# Designing an antibody against a tail assembly chaperone

How can an antibody grip a surface where acidic side chains lie among hydrophobic ones? Burying nonpolar groups is generally favorable, but a carboxylate taken out of water needs a polar partner in return. A largely helical site on the tail assembly chaperone from Emilbogenvirinae poses this problem.

Target sequence: MGTSFESLVSRAQKRNKGKNRKPFVLEIQDDDPITIAYPDAVKSMEYEAATTVREQIRILAGADYPRLMDLFRGEDISVVQILLTEMWDQWNDDSHDVPGGKEV

Starting antibody variable domains: VH: EVQLVESGGGLVQPGRSLRLSCAASGFTFRKHDMHWVRQVPGKGLEWVSGINQFGEFTGYVKSVKGRFTISRDNAKNSLYLQMNSLRAEDTALYYCVKGPLPPNPEKDGFSWGQGTLVTVSS VL: DIQMTQSPSTLSASVGDRVTITCRASQSIRRSLAWYQQKPGKAPKFLIYKASKLQRGTPSRFSGSGDGTEFSLTISSLQPDDFATYYCLEYLGLPWTFGQGTKVEIK

Folding the sequences together gives this model.
């Protein structure tokens, strides 16, 4: 009896329950927001292999990458670093109402 | 276990140079931004410099900009601080620090070594 | 640069008391806030990062909360070992900014 792919998906979903994996929404004044989805398994592996911040952004942003590059033009690099921090803070948040102590 | 071991401190005269090293183990060094933080005896912590995981971007506190250079060697799991034109005000215990900002969930928060003492005195 | 304002500067308390310390940031830092403890002559000890996540080894009586500009550290039942100075640290970007500290003293 082998392991089914669907069983793997179900068990992974159960393990990740409670994490805030909703798309990250970047609001832009007088323009449509940019919505960046939590990276799937393929994008996650590509992200781990990245060797530059620009590559990390391209992998996460996908089709919105050119629009993000236009927004960053003229801005300090800290804008990019803060965006990355906030996205991962959201996606790694699994304890909204309980102070500390949840991680083992 | 995360371990960060600083070295290279010592007693030097003003205007001279020192190079601090930090040997890292117990985590995937190349995936973490790294920092130097110092503490003047009897005072709180002061951030000195930081470098991103790829070595592309660096930052410095205003008082050391132009005199200190942070660098890293991801193949050797090592962080460095080249300190030139040292001043008495640079006297402090210098810590190598791993912050808690990986992309994936991590159980560990901040990690840091025991520090290496730099004394700048005539 | 971000300004961090910590209050109170000094707090007198008894063993068993519930103690709350606050930090306010001059602009949003989301959850990029840490708390550390330091006793005279001792190395600093980080307690909490990302506003509310306990460092490994931090007793469960410590908790942190906040998102944006207002943050608190709470000790649910003060123990003798908890008399120390507590600092917040914002680490969203560079440079990092430290609060000026809150000394927790025996009443």
């Amino acid at each position: 009896m082998g392991t089914s792919f669907e069983s793997l998906v179900s068990r992974a979903q159960k393990r990740n329950k409670g994490k805030n994996r909703k798309p990250f929404v970047l609001e832009i004044q007088d323009d449509d927001p940019i919505t960046i989805a939590y990276p799937d398994a393929v994008k996650s592996m590509e992200y781990e292999a990245a060797t530059t911040v620009r590559e990390q952004i391209r992998i996460l942003a996908g089709a919105d990458y050119p629009r993000l590059m236009d927004l960053f033009r003229g801005e300090d690099i800290s804008v990019v670093q803060i965006l990355l921090t906030e996205m991962w803070d959201q996606w790694n948040d699994d304890s909204h109402d309980v102070p500390g102590g949840k991680e083992v | 276990e995360v371990q960060l071991v600083e070295s290279g401190g010592g007693l030097v005269q003003p205007g001279r140079s020192l190079r601090l090293s930090c040997a890292a183990s117990g985590f995937t060094f190349r995936k973490h931004d790294m920092h130097w933080v110092r503490q003047v005896p009897g005072k709180g912590l002061e951030w000195v410099s930081g470098i991103n995981q790829f070595g592309e971007f660096t930052g410095y506190v205003k008082s050391v900009k132009g005199r200190f250079t942070i660098s890293r060697d991801n193949a050797k799991n090592s962080l460095y601080l080249q300190m030139n034109s040292l001043r008495a005000e640079d006297t402090a215990l210098y810590y190598c620090v791993k912050g808690p900002l990986p992309p994936n969930p991590e159980k560990d928060g901040f990690s840091w070594g025991q520090g290496t003492l730099v004394t700048v005195s005539s | 640069d971000i300004q961090m304002t910590q209050s109170p500067s000094t707090l007198s308390a008894s063993v068993g008391d519930r103690v709350t310390i606050t930090c306010r940031a001059s602009q949003s830092i989301r959850r990029s806030l840490a708390w550390y403890q330091q006793k005279p002559g001792k190395a600093p000890k980080f307690l909490i990062y990302k506003a509310s996540k306990l460092q490994r080894g931090t007793p469960s009586r410590f908790s942190g909360s906040g998102d944006g500009t207002e943050f608190s550290l709470t000790i649910s039942s003060l123990q003798p070992d908890d008399f120390a100075t507590y600092y917040c640290l914002e680490y969203l970007g560079l440079p990092w900014t430290f609060g000026q500290g809150t000394k927790v003293e025996i009443k």

Every structure here, and every gain, loss or lack of effect, is a computational estimate rather than a measurement. Antibody residues are marked heavy or light and numbered sequentially along each chain; unmarked residues belong to the target. Each mutant is made from, and compared with, the best design so far, called the working design.

1. What does heavy R30Y do? It is predicted to leave binding about the same. The CDR-H1 arginine only grazes target E48, and the tyrosine finds no lasting contact as the antibody shifts position. There seems to be little to lose here in this setting, and the starting sequence remains the working design.

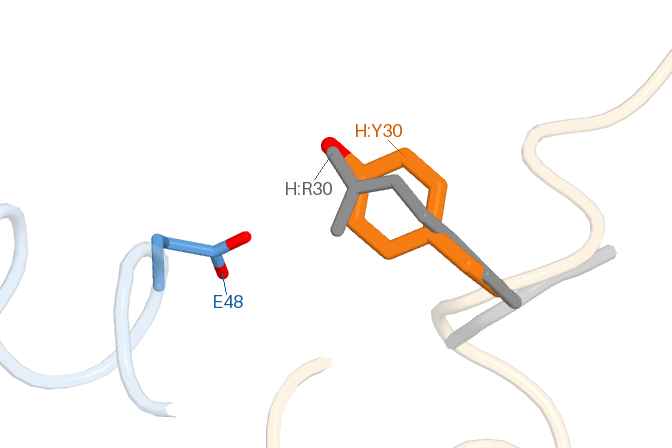
Heavy R30Y near target E48, with the old side chain in gray, the new one in orange and the target residue in blue. Throughout, dashed lines are the polar contacts of just the one model drawn; the text follows the consensus of the predictions, so the two can differ.

2. How does heavy Q53D/F54N with light L92Y fare? The combination is predicted to impair binding severely. In CDR-H2, heavy Q53 hydrogen-bonds to target Q56, while heavy F54 lies against A50, T51, T52, V53 and Q56. Light L92 in CDR-L3 rests on I82 and T85. The mutant cannot be placed reliably on the target. Losing the broad aromatic contact is a plausible cause, though any of the substitutions could contribute.

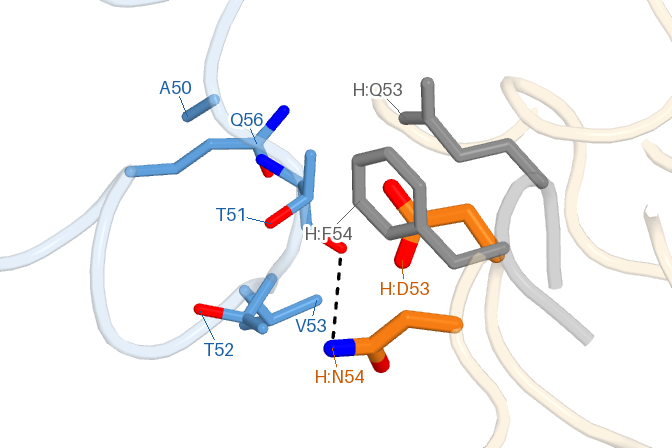
Heavy Q53D/F54N beside target A50, T51, T52, V53 and Q56.

3. What follows from heavy P102A/P103A in CDR-H3? This pair is predicted to impair binding. Heavy P103 sits against target Y47 and W88, which alanine scarcely reaches, and the faint contact of heavy P102 with N92 disappears. The antibody shifts, bringing heavy N104 and heavy E106 onto N92 but also putting that glutamate near the like charge of D89. Weaker packing, repulsion and a looser loop may all matter.

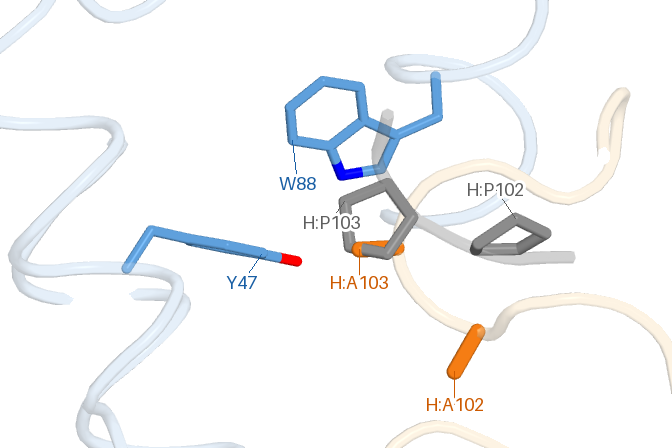
Heavy P102A/P103A with target Y47 and W88.

4. What is the effect of light G93T? It is predicted to improve binding. The CDR-L3 glycine has no stable contact, whereas threonine meets target I82. The antibody also resettles, and heavy P102 gains a backbone hydrogen bond to N92. Covering a hydrophobic side chain probably helps, as may the adjusted fit. Light G93T joins the working design.

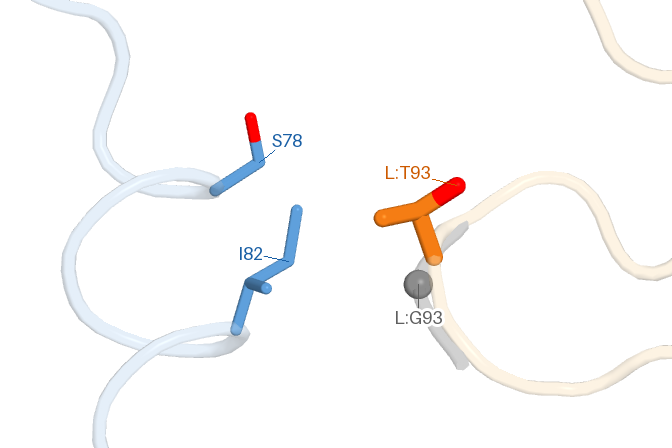
Light G93T beside target S78 and I82.

5. What happens when heavy E106R reverses a charge in CDR-H3? Binding is predicted to be greatly impaired. The glutamate has no regular partner, and the arginine forms a salt bridge with target E48. However, heavy P102 loses its bond to N92 and light R31 its salt bridge with D93. Heavy P103 leaves W88 and meets L84, while heavy P105 moves onto W88. The new ion pair apparently fails to repay this rearrangement.

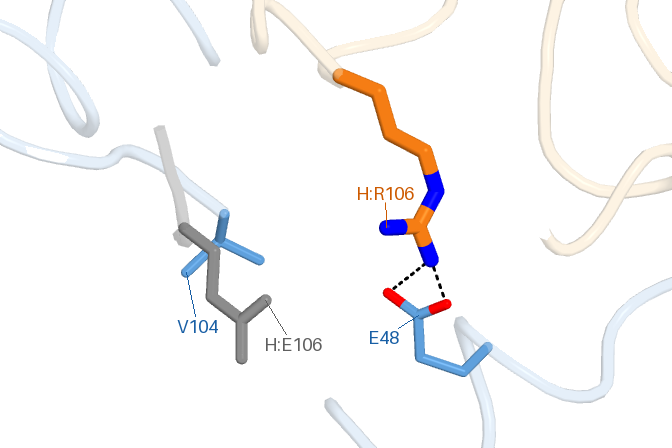
Heavy E106R with target E48 and V104, the earlier antibody overlaid on the new pose.

6. How does binding respond to heavy Q53Y with light L54W/R56N? A large impairment is predicted. The tyrosine still hydrogen-bonds to target Q56 and also presses against it, and neither CDR-L2 position engages the target before or after. The antibody moves, adding contact between heavy E56 and V53 but separating light L92 from T85 and breaking the bond from heavy P102 to N92. The bulkier ring may force this move, although indirect effects of the light substitutions cannot be excluded.

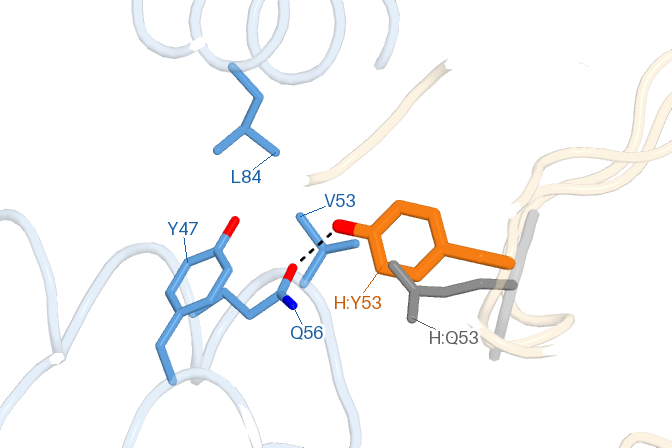
Heavy Q53Y with target Y47, V53, Q56 and L84.

7. What comes of heavy P102L/K107L? Predicted binding is essentially unchanged. Heavy L102 keeps the proline's contact with target W88 and its backbone bond to N92, and also reaches T85. Heavy position 107 makes no sustained contact with either side chain. The added packing may be too modest to matter, or removing the lysine may offset it. The pair is not carried forward.

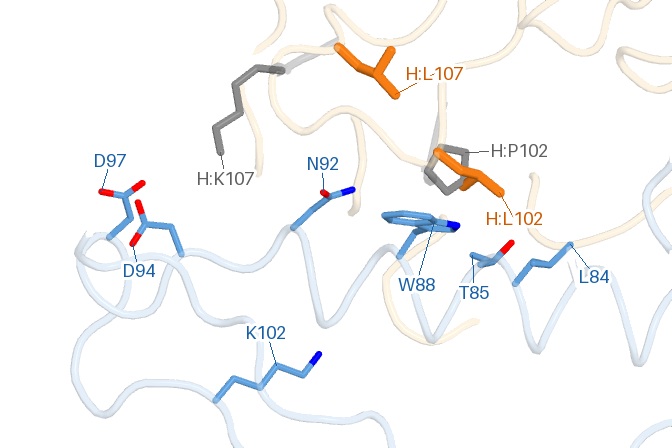
Heavy P102L/K107L with target residues including L84, T85, W88 and N92.

8. How does light S52Y in CDR-L2 turn out? Its predicted effect on binding is neutral. Serine has no persistent contact, while tyrosine hydrogen-bonds to both the backbone and side chain of target D94 and leans on S95. The contacts alone do not explain the result; perhaps the new bonds merely replace bonds to water. The working design keeps serine.

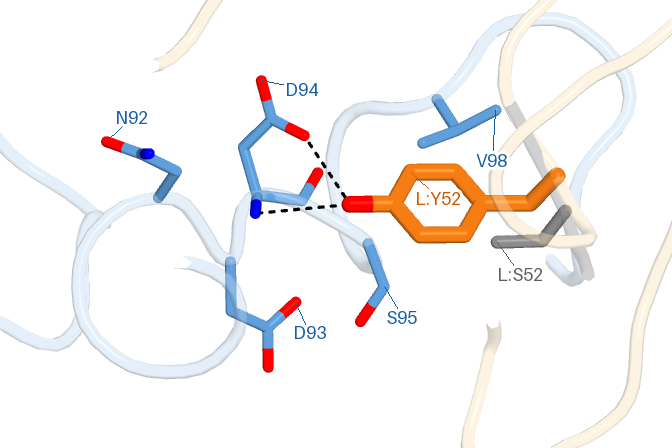
Light S52Y near target N92, D93, D94, S95 and V98.

9. What does heavy Q53F do on its own? It is predicted to impair binding sharply. Phenylalanine cannot supply the glutamine's hydrogen bond to target Q56, and no dependable arrangement of the complex emerges. The mutants carrying aspartate or tyrosine here also fare badly, although tyrosine retains a hydrogen bond. Both carry other substitutions, but the pattern suggests that glutamine's size and neutral amide matter together.

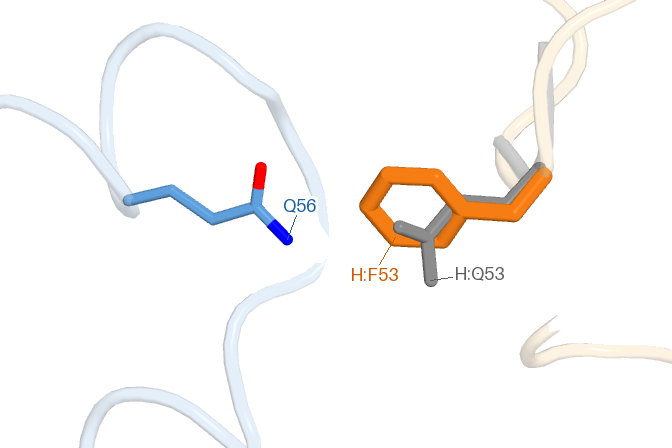
Heavy Q53F beside target Q56, the mutant overlaid on the working design's pose.

10. What results from heavy P103F with light R31S/R56N? Together they are predicted to impair binding. Phenylalanine keeps the proline's contact with target W88 but not with Y47. In CDR-L1, light R31 gives up its salt bridge with D93 for a serine that just brushes D89, and light position 56 remains unengaged. Either lost interaction could account for the decline.

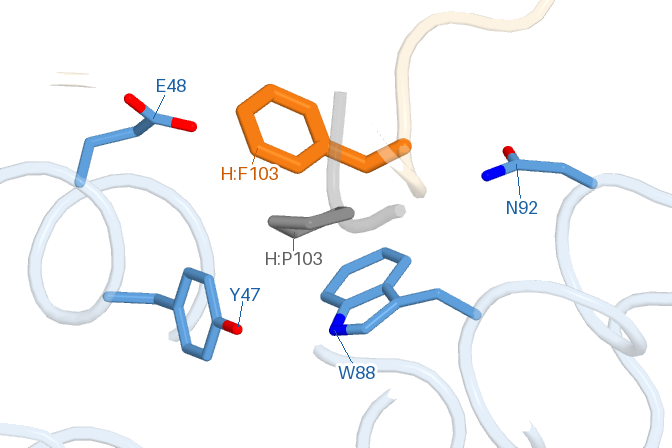
Heavy P103F with target Y47, E48, W88 and N92.

11. Where does heavy N52K/P105R with light S52R lead? The prediction is severely impaired binding. Heavy N52 and heavy P105 only skim target V53 and N92, respectively, and light S52 has no settled contact. The mutant's placement is too uncertain to assign new ones. Long, positive side chains may be hard to accommodate at one or more of these positions, despite the acidic surface.

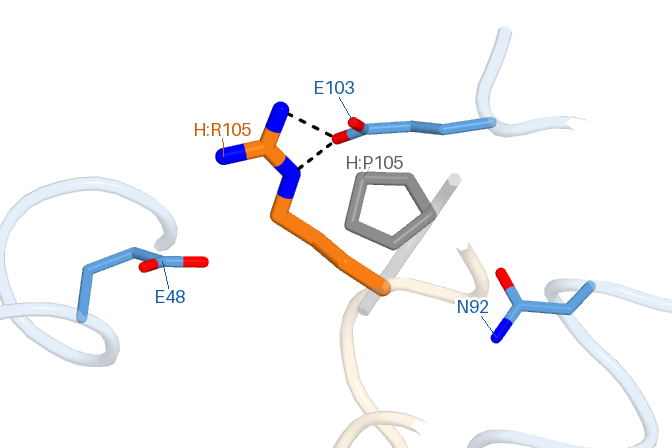
Heavy P105R with target E48, N92 and E103.

12. What about heavy F57N with light L92F? These substitutions are predicted to impair binding strongly. Heavy F57 in CDR-H2 covers target V53 and I77, whereas asparagine makes only glancing contact with them and Q81. Light F92 holds I82 but lacks the leucine's contact with T85, and the bond from heavy Q53 to Q56 is lost too. Reduced hydrophobic packing is a likely cause, though each substitution's share is unknown.

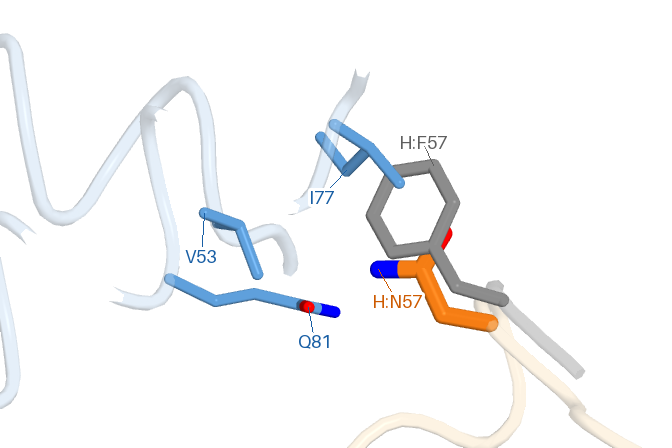
Heavy F57N beside target V53, I77 and Q81.

13. How does heavy G99A/P102L fare? Binding is predicted to improve. Heavy L102 extends the proline's packing from target W88 to L84 and T85 and preserves the backbone bond to N92, while light T93 now reaches S78. Neither residue at heavy position 99 has a stable target contact. Since heavy P102L is neutral when paired with heavy K107L, the alanine may help shape the loop, or keeping the lysine may matter. Both substitutions enter the working design.

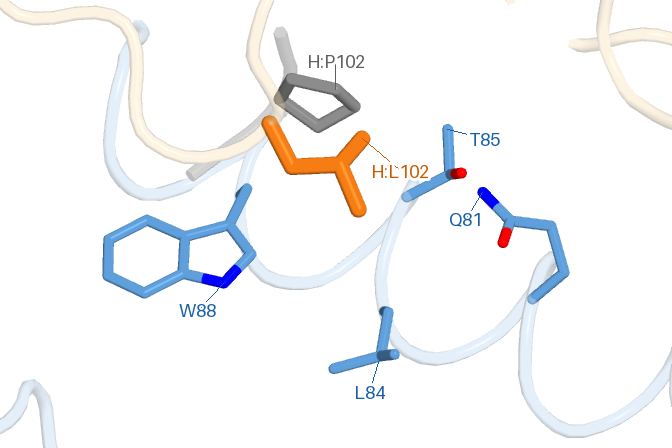
Heavy P102L with target Q81, L84, T85 and W88.

14. What is the result of heavy F54L with light K50Y? The pair is predicted to impair binding greatly. It removes the ring that spans target A50 through V53 and Q56, along with the CDR-L2 lysine that lies against D89 and forms a salt bridge with it. No trustworthy complex is obtained. Leucine may be a poor replacement for a flat ring, and tyrosine lacks the positive charge, but the two effects cannot be separated.

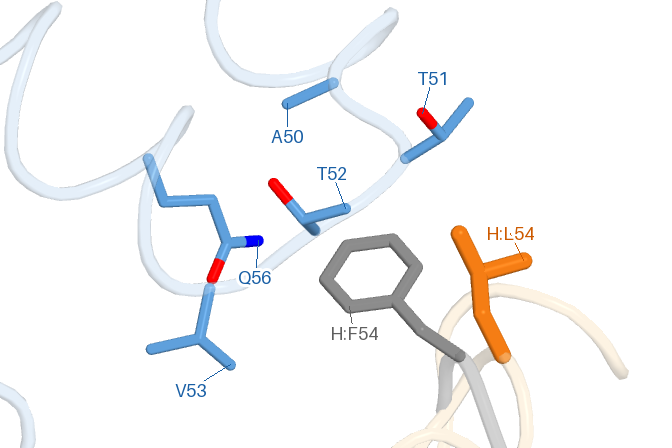
Heavy F54L with target A50, T51, T52, V53 and Q56, the mutant overlaid on the working design's pose.

15. What does heavy L101D/P103K with light Q55G bring? This set is predicted to improve binding. Heavy K103 retains the proline's contacts with target Y47 and W88, adds packing and a salt bridge with E48, and makes a backbone hydrogen bond to N92. Heavy R30 also gains a bond to the E48 backbone. Lysine seems well suited, offering a hydrocarbon stem to the rings and a charged tip to the acid. Heavy position 101 and light position 55 have no lasting contacts before or after, but may contribute indirectly. All three substitutions are carried forward.

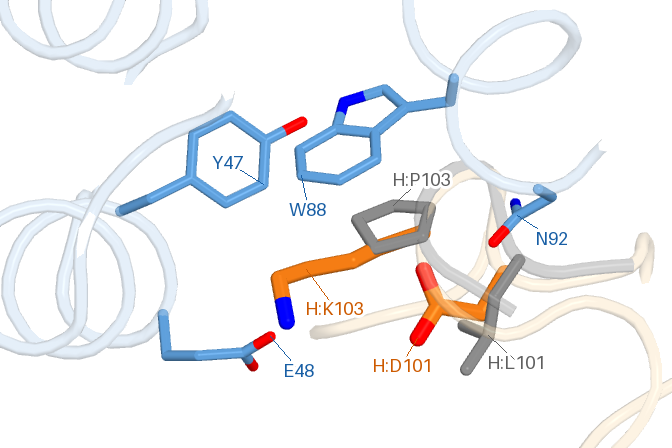
Heavy L101D/P103K with target Y47, E48, W88 and N92.

16. What happens with heavy E56K/K103L/N104Y? A large impairment of binding is predicted. Heavy E56 touches target T52 and hydrogen-bonds to the V53 backbone, and lysine does neither. Heavy L103 keeps the packing and backbone bond of heavy K103 but cannot form its salt bridge. Heavy Y104 rests on E48 and hydrogen-bonds to it, where the asparagine now makes only marginal contact. That gain apparently falls short of the polar interactions lost, and the working design stands.

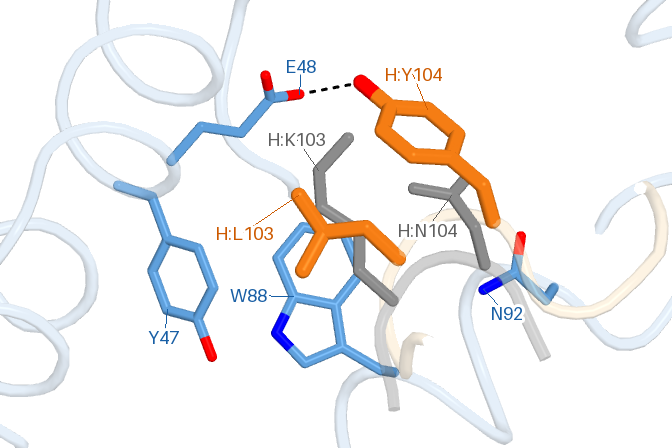
Heavy K103L/N104Y with target Y47, E48, W88 and N92.

The best design overall is mutant 15, which carries heavy G99A/L101D/P102L/P103K and light Q55G/G93T. It is predicted to bind far better than the starting antibody, and its interface is modelled with confidence.

Final sequence: VH: EVQLVESGGGLVQPGRSLRLSCAASGFTFRKHDMHWVRQVPGKGLEWVSGINQFGEFTGYVKSVKGRFTISRDNAKNSLYLQMNSLRAEDTALYYCVKAPDLKNPEKDGFSWGQGTLVTVSS VL: DIQMTQSPSTLSASVGDRVTITCRASQSIRRSLAWYQQKPGKAPKFLIYKASKLGRGTPSRFSGSGDGTEFSLTISSLQPDDFATYYCLEYLTLPWTFGQGTKVEIK

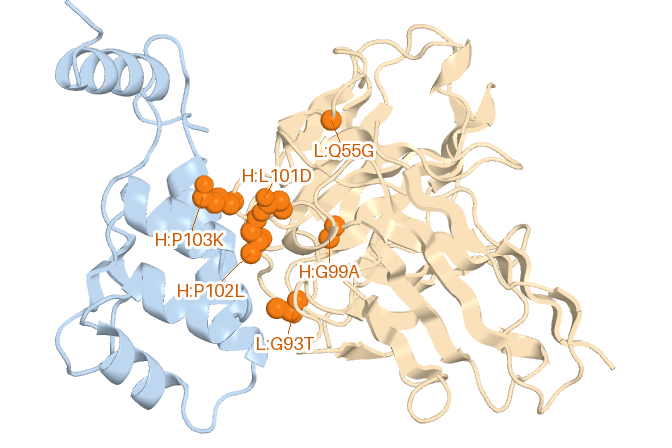
The whole final complex, with the target in pale blue, the antibody in pale orange and side chains that differ from the start as orange spheres.

What, then, does this target want from a binder? In CDR-H2, the predictions favor aromatic rings at heavy 54, over target A50 through V53, and at heavy 57, over V53 and I77. Between and beside them, they favor glutamine at heavy 53 for Q56 and glutamate at heavy 56 for the V53 backbone. In CDR-H3, the preferred combination has leucine at heavy 102 against L84, T85 and W88, and lysine at heavy 103 across Y47, W88 and E48, both with backbone bonds to N92. Light L92 and light T93 cover I82 with modestly sized side chains, while heavy K31 and light K50 supply positive partners for E48 and D89.

The predictions argue against an aromatic ring at heavy 53, shrinking the CDR-H2 phenylalanines, giving up established salt bridges, or adding positive charge simply because the surface is acidic. Many of these preferences rest on grouped substitutions, so they are safest applied together. Above all, the predictions favor adding contacts in ways that leave the existing ones intact.